Interviewer: The target is a DUF5615 domain-containing protein from Bacteroidota: MRLKFFIDAHLPQSLVSFFSEHDVVHSSELSEGNLTSDKTINALSIAELRIVITKDSDFYYSYLAVKEPYKLVLVKLGNMRLKDLKKYFEQNAPQIITLMQESSFIILEPEKIRILE

The starting nanobody, numbered sequentially, is: EVQLVESGGGVVQPGGSLRLSCAASGFTSGIKLEEWVRQAPGKGPEWVSSILIRSLTPLYADSVKGRFTISRDNSKNTLYLQMNSLRPEDTALYYCARGDGFSLPGGGGGYDYSSQGTLVTVSS

Modelled complex:
């Protein structure tokens, strides 16, 4: 199934390429750009059924409390160089895509992809 | 108490086939997937394949894709690995594990439960 993703401003736009068979939006493409608020991102996610990919733990707490955004990929990879971050997604995007067909919330860690819902 | 008991290892020639089984007793909430992991002599653990328990959706490492098939019989609480076109580099201790996520390359993974392992030797 073709999925819809939103990659927030704290992650590089270059990650879009690893999800190219799907509908991917980076926050830099929105009218507010990288200043787009969490409220706006959650509204977009719910309205368009977009999976939010973010480093921001505030989305984790809102997801647990009120199920916003629609679906969440929380990136907990610490301080990675851009090269290493791109390698992580190059290697693991197929698995992330497969998991998000049925899961609503996963956490990306250096040695494990954790499934929460 | 949850226990994982595997079987089906042995010695086989290159190009041969083996079928591994892993029977689980009990069920634990929070378990989202089961997987096969292997460890070759002198090397660290290597993820082989996972299956999502709810949907039975399989995932495979590139090194085994097209040759190995993971499956699960929910009625028997049993995990399987059909290994075809075996190669000498598939020689390893194979064990099953279950937890809340799947291991990534280079990681040992944080399993809630794992079996002790069954040896697969592929040699001519």
């Amino acid at each position: 199934m073709r999925l819809k993703f939103f990659i927030d401003a704290h992650l590089p736009q270059s990650l879009v390429s690893f999800f190219s068979e799907h509908d991917v939006v980076h926050s830099s493409e929105l009218s507010e750009g990288n200043l787009t608020s969490d409220k706006t991102i959650n509204a977009l996610s719910i309205a368009e059924l977009r999976i939010v990919i973010t480093k921001d733990s505030d989305f984790y707490y809102s997801y647990l409390a009120v199920k916003e955004p629609y679906k969440l990929v929380l990136v907990k990879l610490g301080n990675m160089r851009l090269k290493d971050l791109k390698k992580y997604f190059e290697q693991n995007a197929p698995q992330i895509i497969t998991l998000m067909q049925e899961s609503s919330f996963i956490i990306l860690e250096p040695e494990k992809i954790r499934i929460l819902e | 108490e949850v226990q994982l008991v595997e079987s089906g290892g042995g010695v086989v020639q290159p190009g041969g086939s083996l079928r591994l089984s892993c029977a689980a007793s009990g069920f634990t909430s929070g378990i989202k997937l089961e997987e096969w992991v292997r460890q070759a002599p002198g090397k660290g653990p290597e993820w082989v394949s996972s299956i999502l328990i709810r949907s039975l959706t399989p995932l495979y490492a590139d090194s085994v894709k097209g040759r190995f098939t993971i499956s699960r019989d929910n009625s028997k609480n049993t995990l399987y690995l059909q290994m075809n076109s075996l190669r000498p580099e598939d020689t390893a201790l194979y064990y099953c594990a279950r937890g809340d996520g799947f291991s990534l390359p280079g990681g040992g993974g944080g399993y809630d439960y794992s079996s002790q392992g069954t040896l697969v030797t592929v040699s001519s």

Designer: All structures and outcomes here are computed, with no experimental confirmation.

Interviewer: What happens when the binder changes aspartate 100 to glutamate, leucine 104 to glutamine and glycine 108 to leucine?

Designer: The mutant ranks worse. In the baseline, Asp100 forms salt bridges with target Lys112 and Arg114, while Leu104 rests against target Tyr88 and Glu111 through Ile113. The mutant has no reliable placement, so its contacts are unknown.

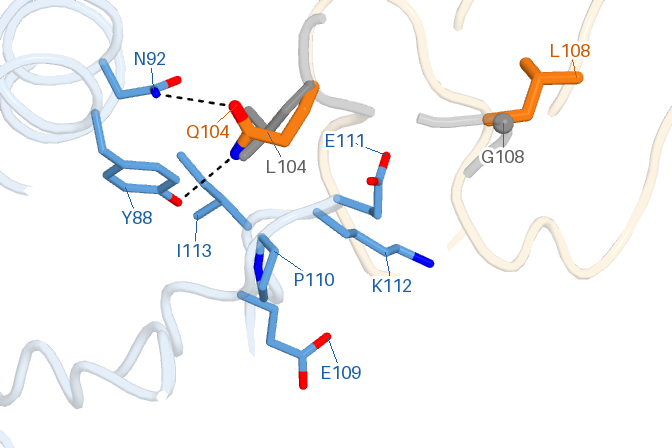
Leucine 104 to glutamine and glycine 108 to leucine near target Tyr88 and Glu111, with old side chains gray, new ones orange and target residues blue. The close-ups each come from a single predicted structure, whose polar contacts are dashed; the text counts only contacts that most of the models share.

Interviewer: And serine 55 to valine, glycine 101 to asparagine and glycine 110 to proline?

Designer: Predicted binding is weaker, and the pose is uncertain. Valine lacks the hydroxyl that Ser55, in CDR2, offers target Glu102. Replacing the glycines may also strain the backbone beside target Lys112.

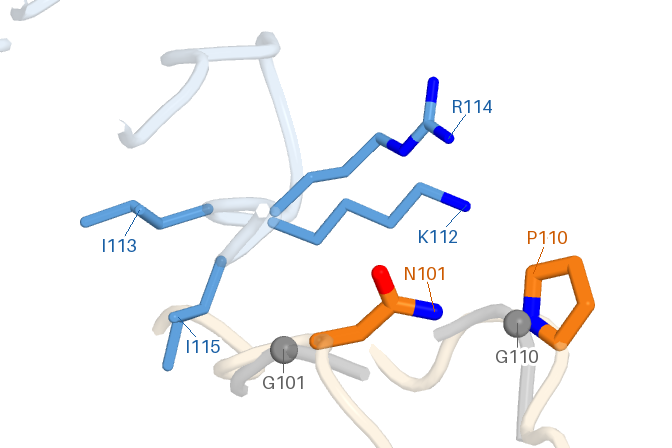
Glycine 101 to asparagine and glycine 110 to proline beside target Lys112 through Ile115.

Interviewer: What about lysine 32 to tryptophan, aspartate 100 to tyrosine and leucine 104 to asparagine?

Designer: This ranks worse, without a dependable pose. It replaces the CDR1 lysine lying against target Ile115, removes Asp100's charge and makes position 104 polar. Any of these could contribute.

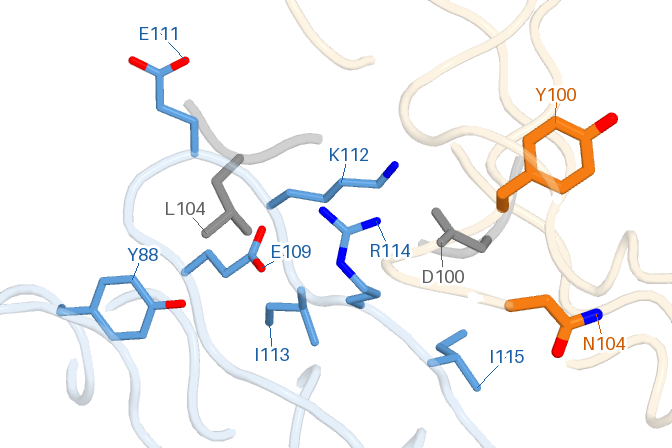
Leucine 104 to asparagine and aspartate 100 to tyrosine, overlaid on the baseline pose near target Tyr88, Lys112 and Arg114.

Interviewer: Glycine 110 to leucine, alone?

Designer: The rank is about unchanged, so the baseline stays. A backbone hydrogen bond to target Lys112 gives way to packing against target Glu111, perhaps an even trade.

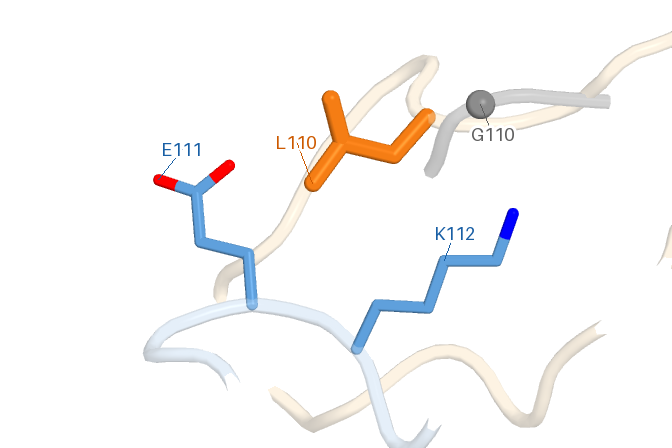
Glycine 110 to leucine beside target Glu111 and Lys112.

Interviewer: How does phenylalanine 102 to isoleucine fare?

Designer: It ranks far better and becomes the baseline. Ile102 stops packing against target Ile113 but keeps their backbone hydrogen bond, and still touches target Gln95 and Leu99. The binder's framework Trp47 now reaches Gln95 too. A smaller side chain may let the binder settle against that helix.

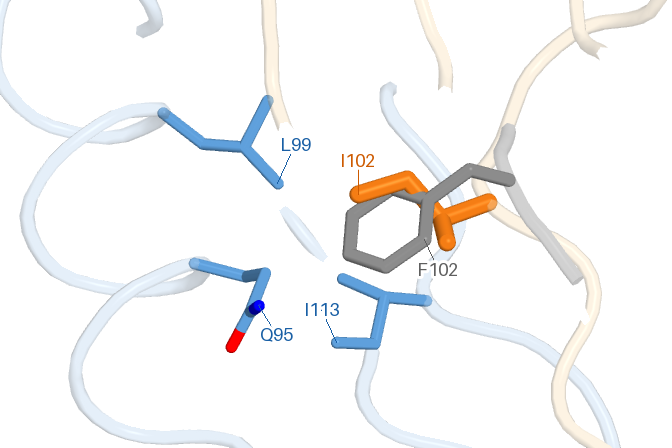
Phenylalanine 102 to isoleucine among target Gln95, Leu99 and Ile113.

Interviewer: And isoleucine 102 to valine, leucine 104 to valine and glycine 107 to threonine?

Designer: Predicted binding is stronger, and all three enter the baseline. Val102 gives up target Gln95 but retains Leu99, while Val104 trades target Ile113 for Asn92 and Pro110. Thr107 and Lys32 gain hydrogen bonds to the target backbone at Glu111 and Ile115, respectively. The credit cannot be divided among the mutations.

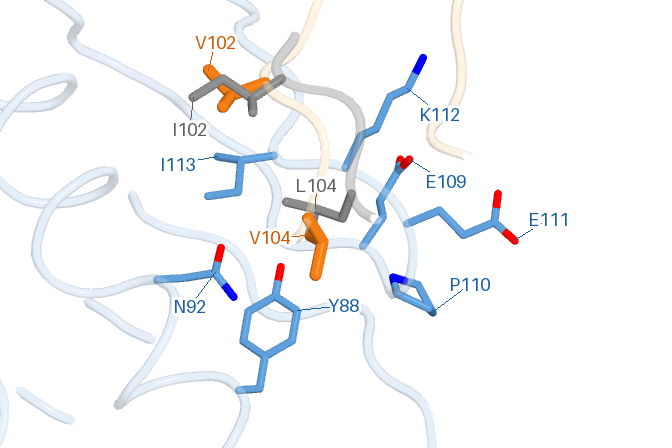
Leucine 104 to valine and isoleucine 102 to valine near target Tyr88, Asn92, Pro110 and Ile113.

Interviewer: What about leucine 33 to tryptophan, serine 103 to methionine and valine 104 to glutamine?

Designer: That ranks far worse and cannot be placed reliably. Leu33 and Ser103 only graze the target, whereas Val104 nestles against it. Polar glutamine may suit that spot poorly, though the added bulk elsewhere could also matter.

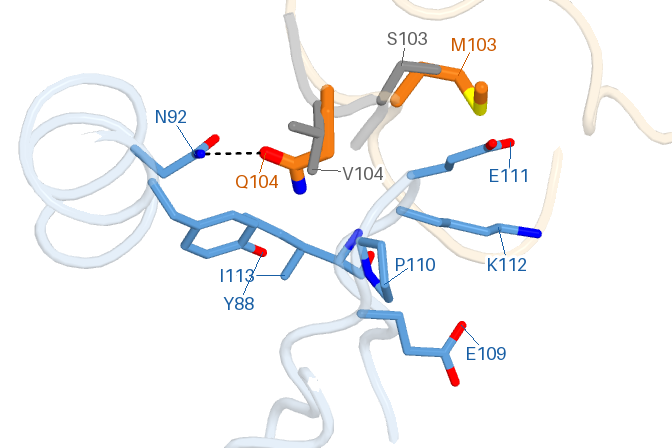
Valine 104 to glutamine and serine 103 to methionine near target Tyr88, Glu111 and Lys112.

Interviewer: Serine 55 to tryptophan, valine 102 to methionine and glycine 109 to asparagine?

Designer: Predicted binding is much weaker. Trp55 touches target Glu102 without serine's hydrogen bond, and Met102 meets target Gln95 instead of Leu99. Asn109 stays peripheral. Binder Trp47, Val104 and Thr107 also lose contacts, suggesting a wider shift in fit.

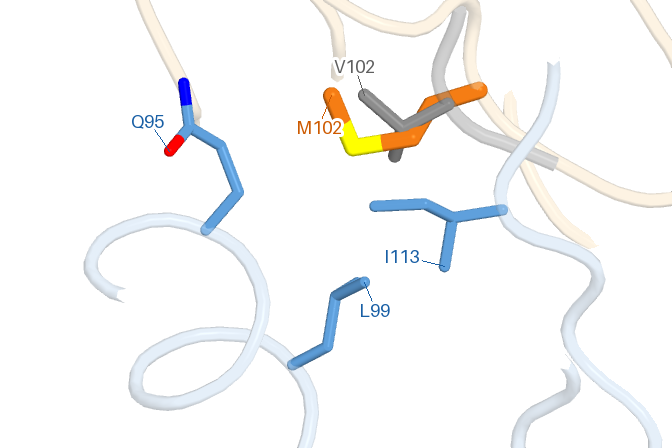
Valine 102 to methionine among target Gln95, Leu99 and Ile113.

Interviewer: What does valine 104 to tryptophan do?

Designer: It ranks far worse, leaving no trustworthy pose. The space between target Tyr88, Asn92 and the Pro110 loop accommodates valine but is probably too tight for an indole ring.

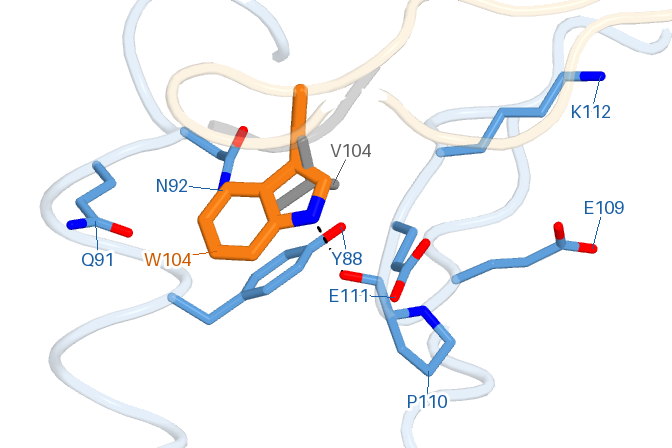
Valine 104 to tryptophan near target Tyr88, Asn92 and Pro110.

Interviewer: And leucine 52 to valine?

Designer: Predicted binding hardly changes, and Leu52 stays. The shorter side chain only brushes target Leu99 and Glu102, so leucine's fuller contact seems to add little.

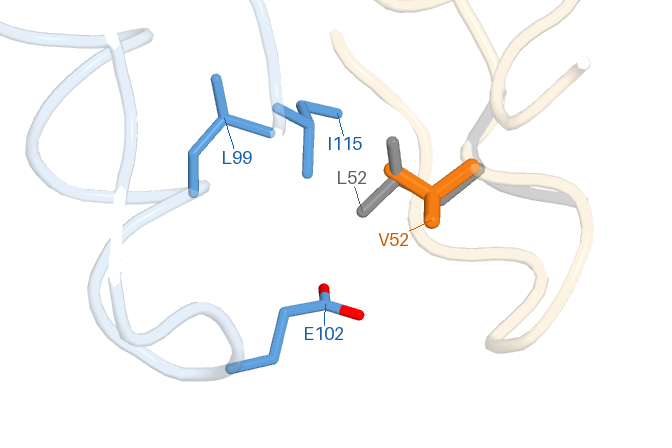
Leucine 52 to valine beside target Leu99 and Glu102.

Interviewer: How about leucine 59 to tryptophan, threonine 107 to valine and glycine 109 to serine?

Designer: The mutant ranks far worse. Trp59 adds a hydrogen bond to target Gln95 and reaches Leu99, but binder Leu52 and Val102 lose their hold on that leucine. Val107 cannot make threonine's hydrogen bond, and Val104 leaves target Pro110. These losses plausibly outweigh the gains.

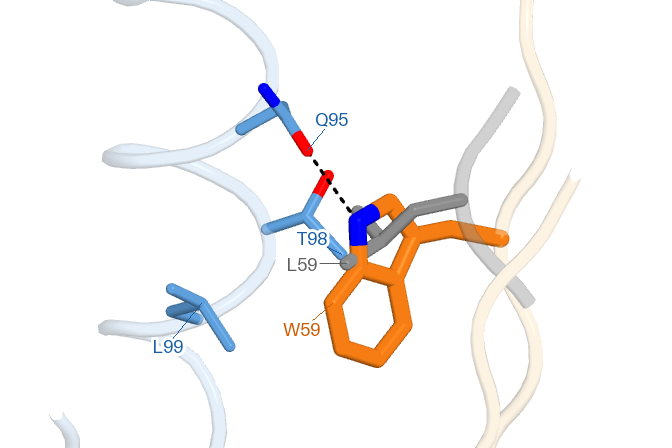
Leucine 59 to tryptophan near target Gln95, Thr98 and Leu99.

Interviewer: Lysine 32 to asparagine, serine 103 to alanine and glycine 109 to asparagine?

Designer: Predicted binding is far weaker, with the placement unresolved. The baseline's Lys32 hydrogen-bonds to the backbone of target Ile115 and Leu116, which asparagine may be too short to reach. The other positions make little contact but could affect loop shape.

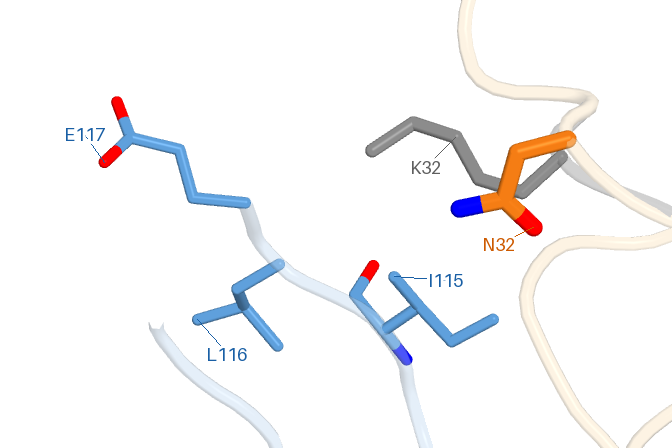
Lysine 32 to asparagine, overlaid on the baseline pose near target Ile115 through Glu117.

Interviewer: What happens with threonine 57 to glycine?

Designer: It ranks far worse, and no reliable pose emerges. Thr57 hydrogen-bonds to target Glu102. Glycine removes that side chain and may also loosen CDR2.

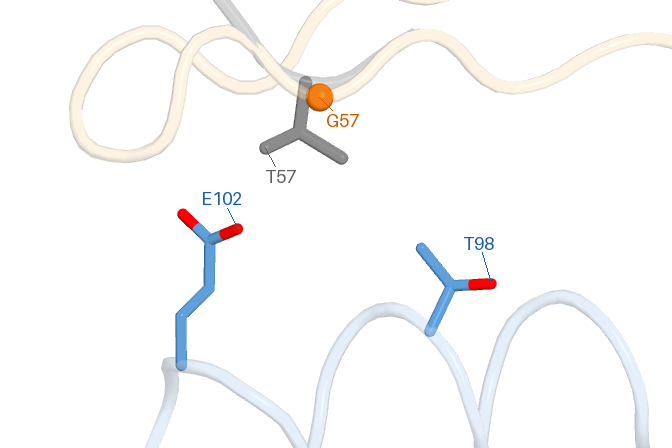
Threonine 57 to glycine, overlaid on the baseline pose near target Thr98 and Glu102.

Interviewer: And threonine 57 to aspartate?

Designer: Predicted binding is weaker. A negative charge now sits near target Glu102 in place of the hydrogen bond, and the two likely repel.

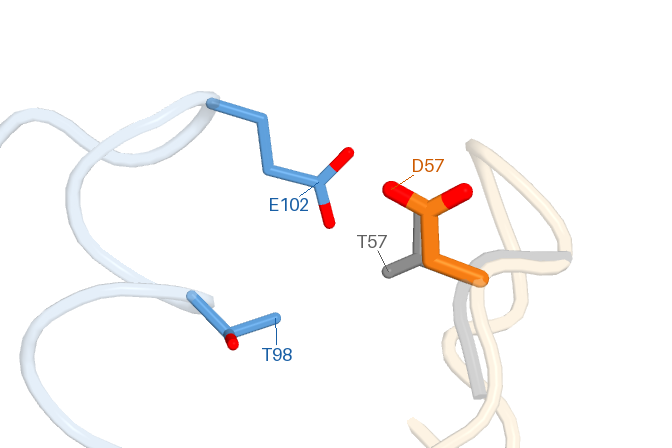
Threonine 57 to aspartate beside target Thr98 and Glu102.

Interviewer: What about leucine 59 to histidine, glycine 109 to asparagine and glycine 110 to tyrosine?

Designer: This ranks far worse, with an uncertain pose. Histidine may not reproduce leucine's packing against target Gln95 and Thr98, and losing both glycines could restrict the binder's loop.

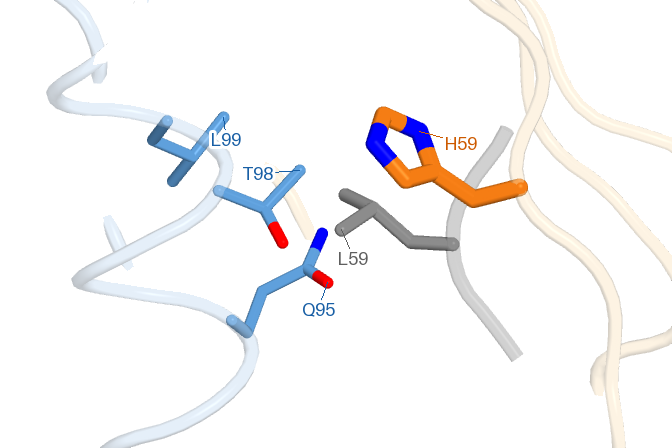
Leucine 59 to histidine near target Gln95, Thr98 and Leu99.

Interviewer: Threonine 57 to arginine?

Designer: It ranks worse. Arg57 forms a salt bridge with target Glu102 and touches Thr98, but Asp100 loses its bridge to target Arg114 and Val104 loses target Pro110. Accommodating the long side chain may shift the binder.

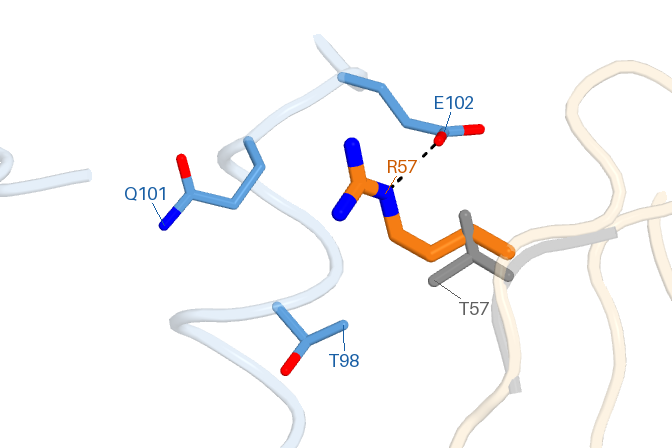
Threonine 57 to arginine near target Thr98, Gln101 and Glu102.

Interviewer: And leucine 33 to valine, arginine 54 to lysine and leucine 56 to glycine?

Designer: The rank is about level, so the baseline stands. These positions have little or no target contact before or after. Elsewhere, Gly110's hydrogen bond moves from target Lys112 to Glu111, Trp47 leaves target Gln95, and Asp100 loses its Lys112 bridge, without evident net cost.

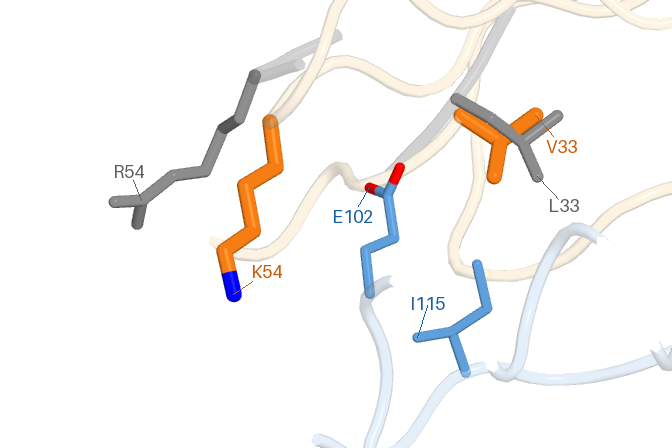
Leucine 33 to valine and arginine 54 to lysine, with target Glu102 and Ile115.

Interviewer: Which design ranks best overall?

Designer: The one carrying Val102, Val104 and Thr107, which ranks far better than the start and has a confidently predicted interface: EVQLVESGGGVVQPGGSLRLSCAASGFTSGIKLEEWVRQAPGKGPEWVSSILIRSLTPLYADSVKGRFTISRDNSKNTLYLQMNSLRPEDTALYYCARGDGVSVPGTGGGYDYSSQGTLVTVSS

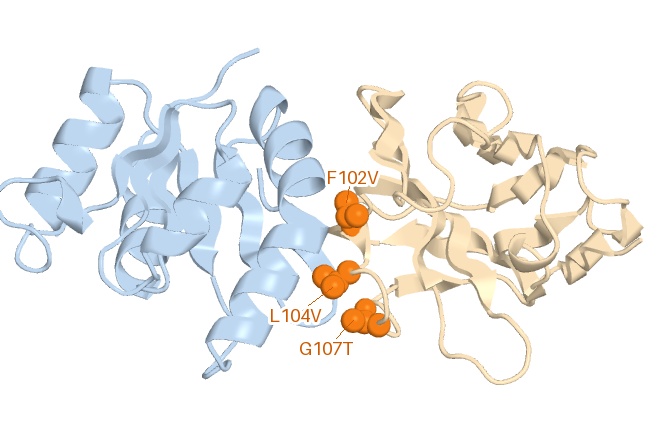
The whole final complex, with the target pale blue, the binder pale orange and side chains differing from the start as orange spheres.

Interviewer: What does this target want from a binder?

Designer: The predictions favor backbone pairing of binder positions 100, 102 and 104 with target Ile115, Ile113 and Glu111. Compact, branched hydrophobic side chains suit 102 and 104, with the clearest evidence at 102. In the favored design, Asp100 faces the target's positive charges, Lys32 and Thr107 hydrogen-bond to its backbone, and Leu59 lies against its helix, though none of these is varied alone. Small hydroxyl side chains suit target Glu102, with firmer support for Thr57 than Ser55.

The predictions argue against aromatic bulk at 102 or 104 and against glycine or a charge at 57. Less certainly, they disfavor polar side chains at 104 and tryptophan at 55 or 59.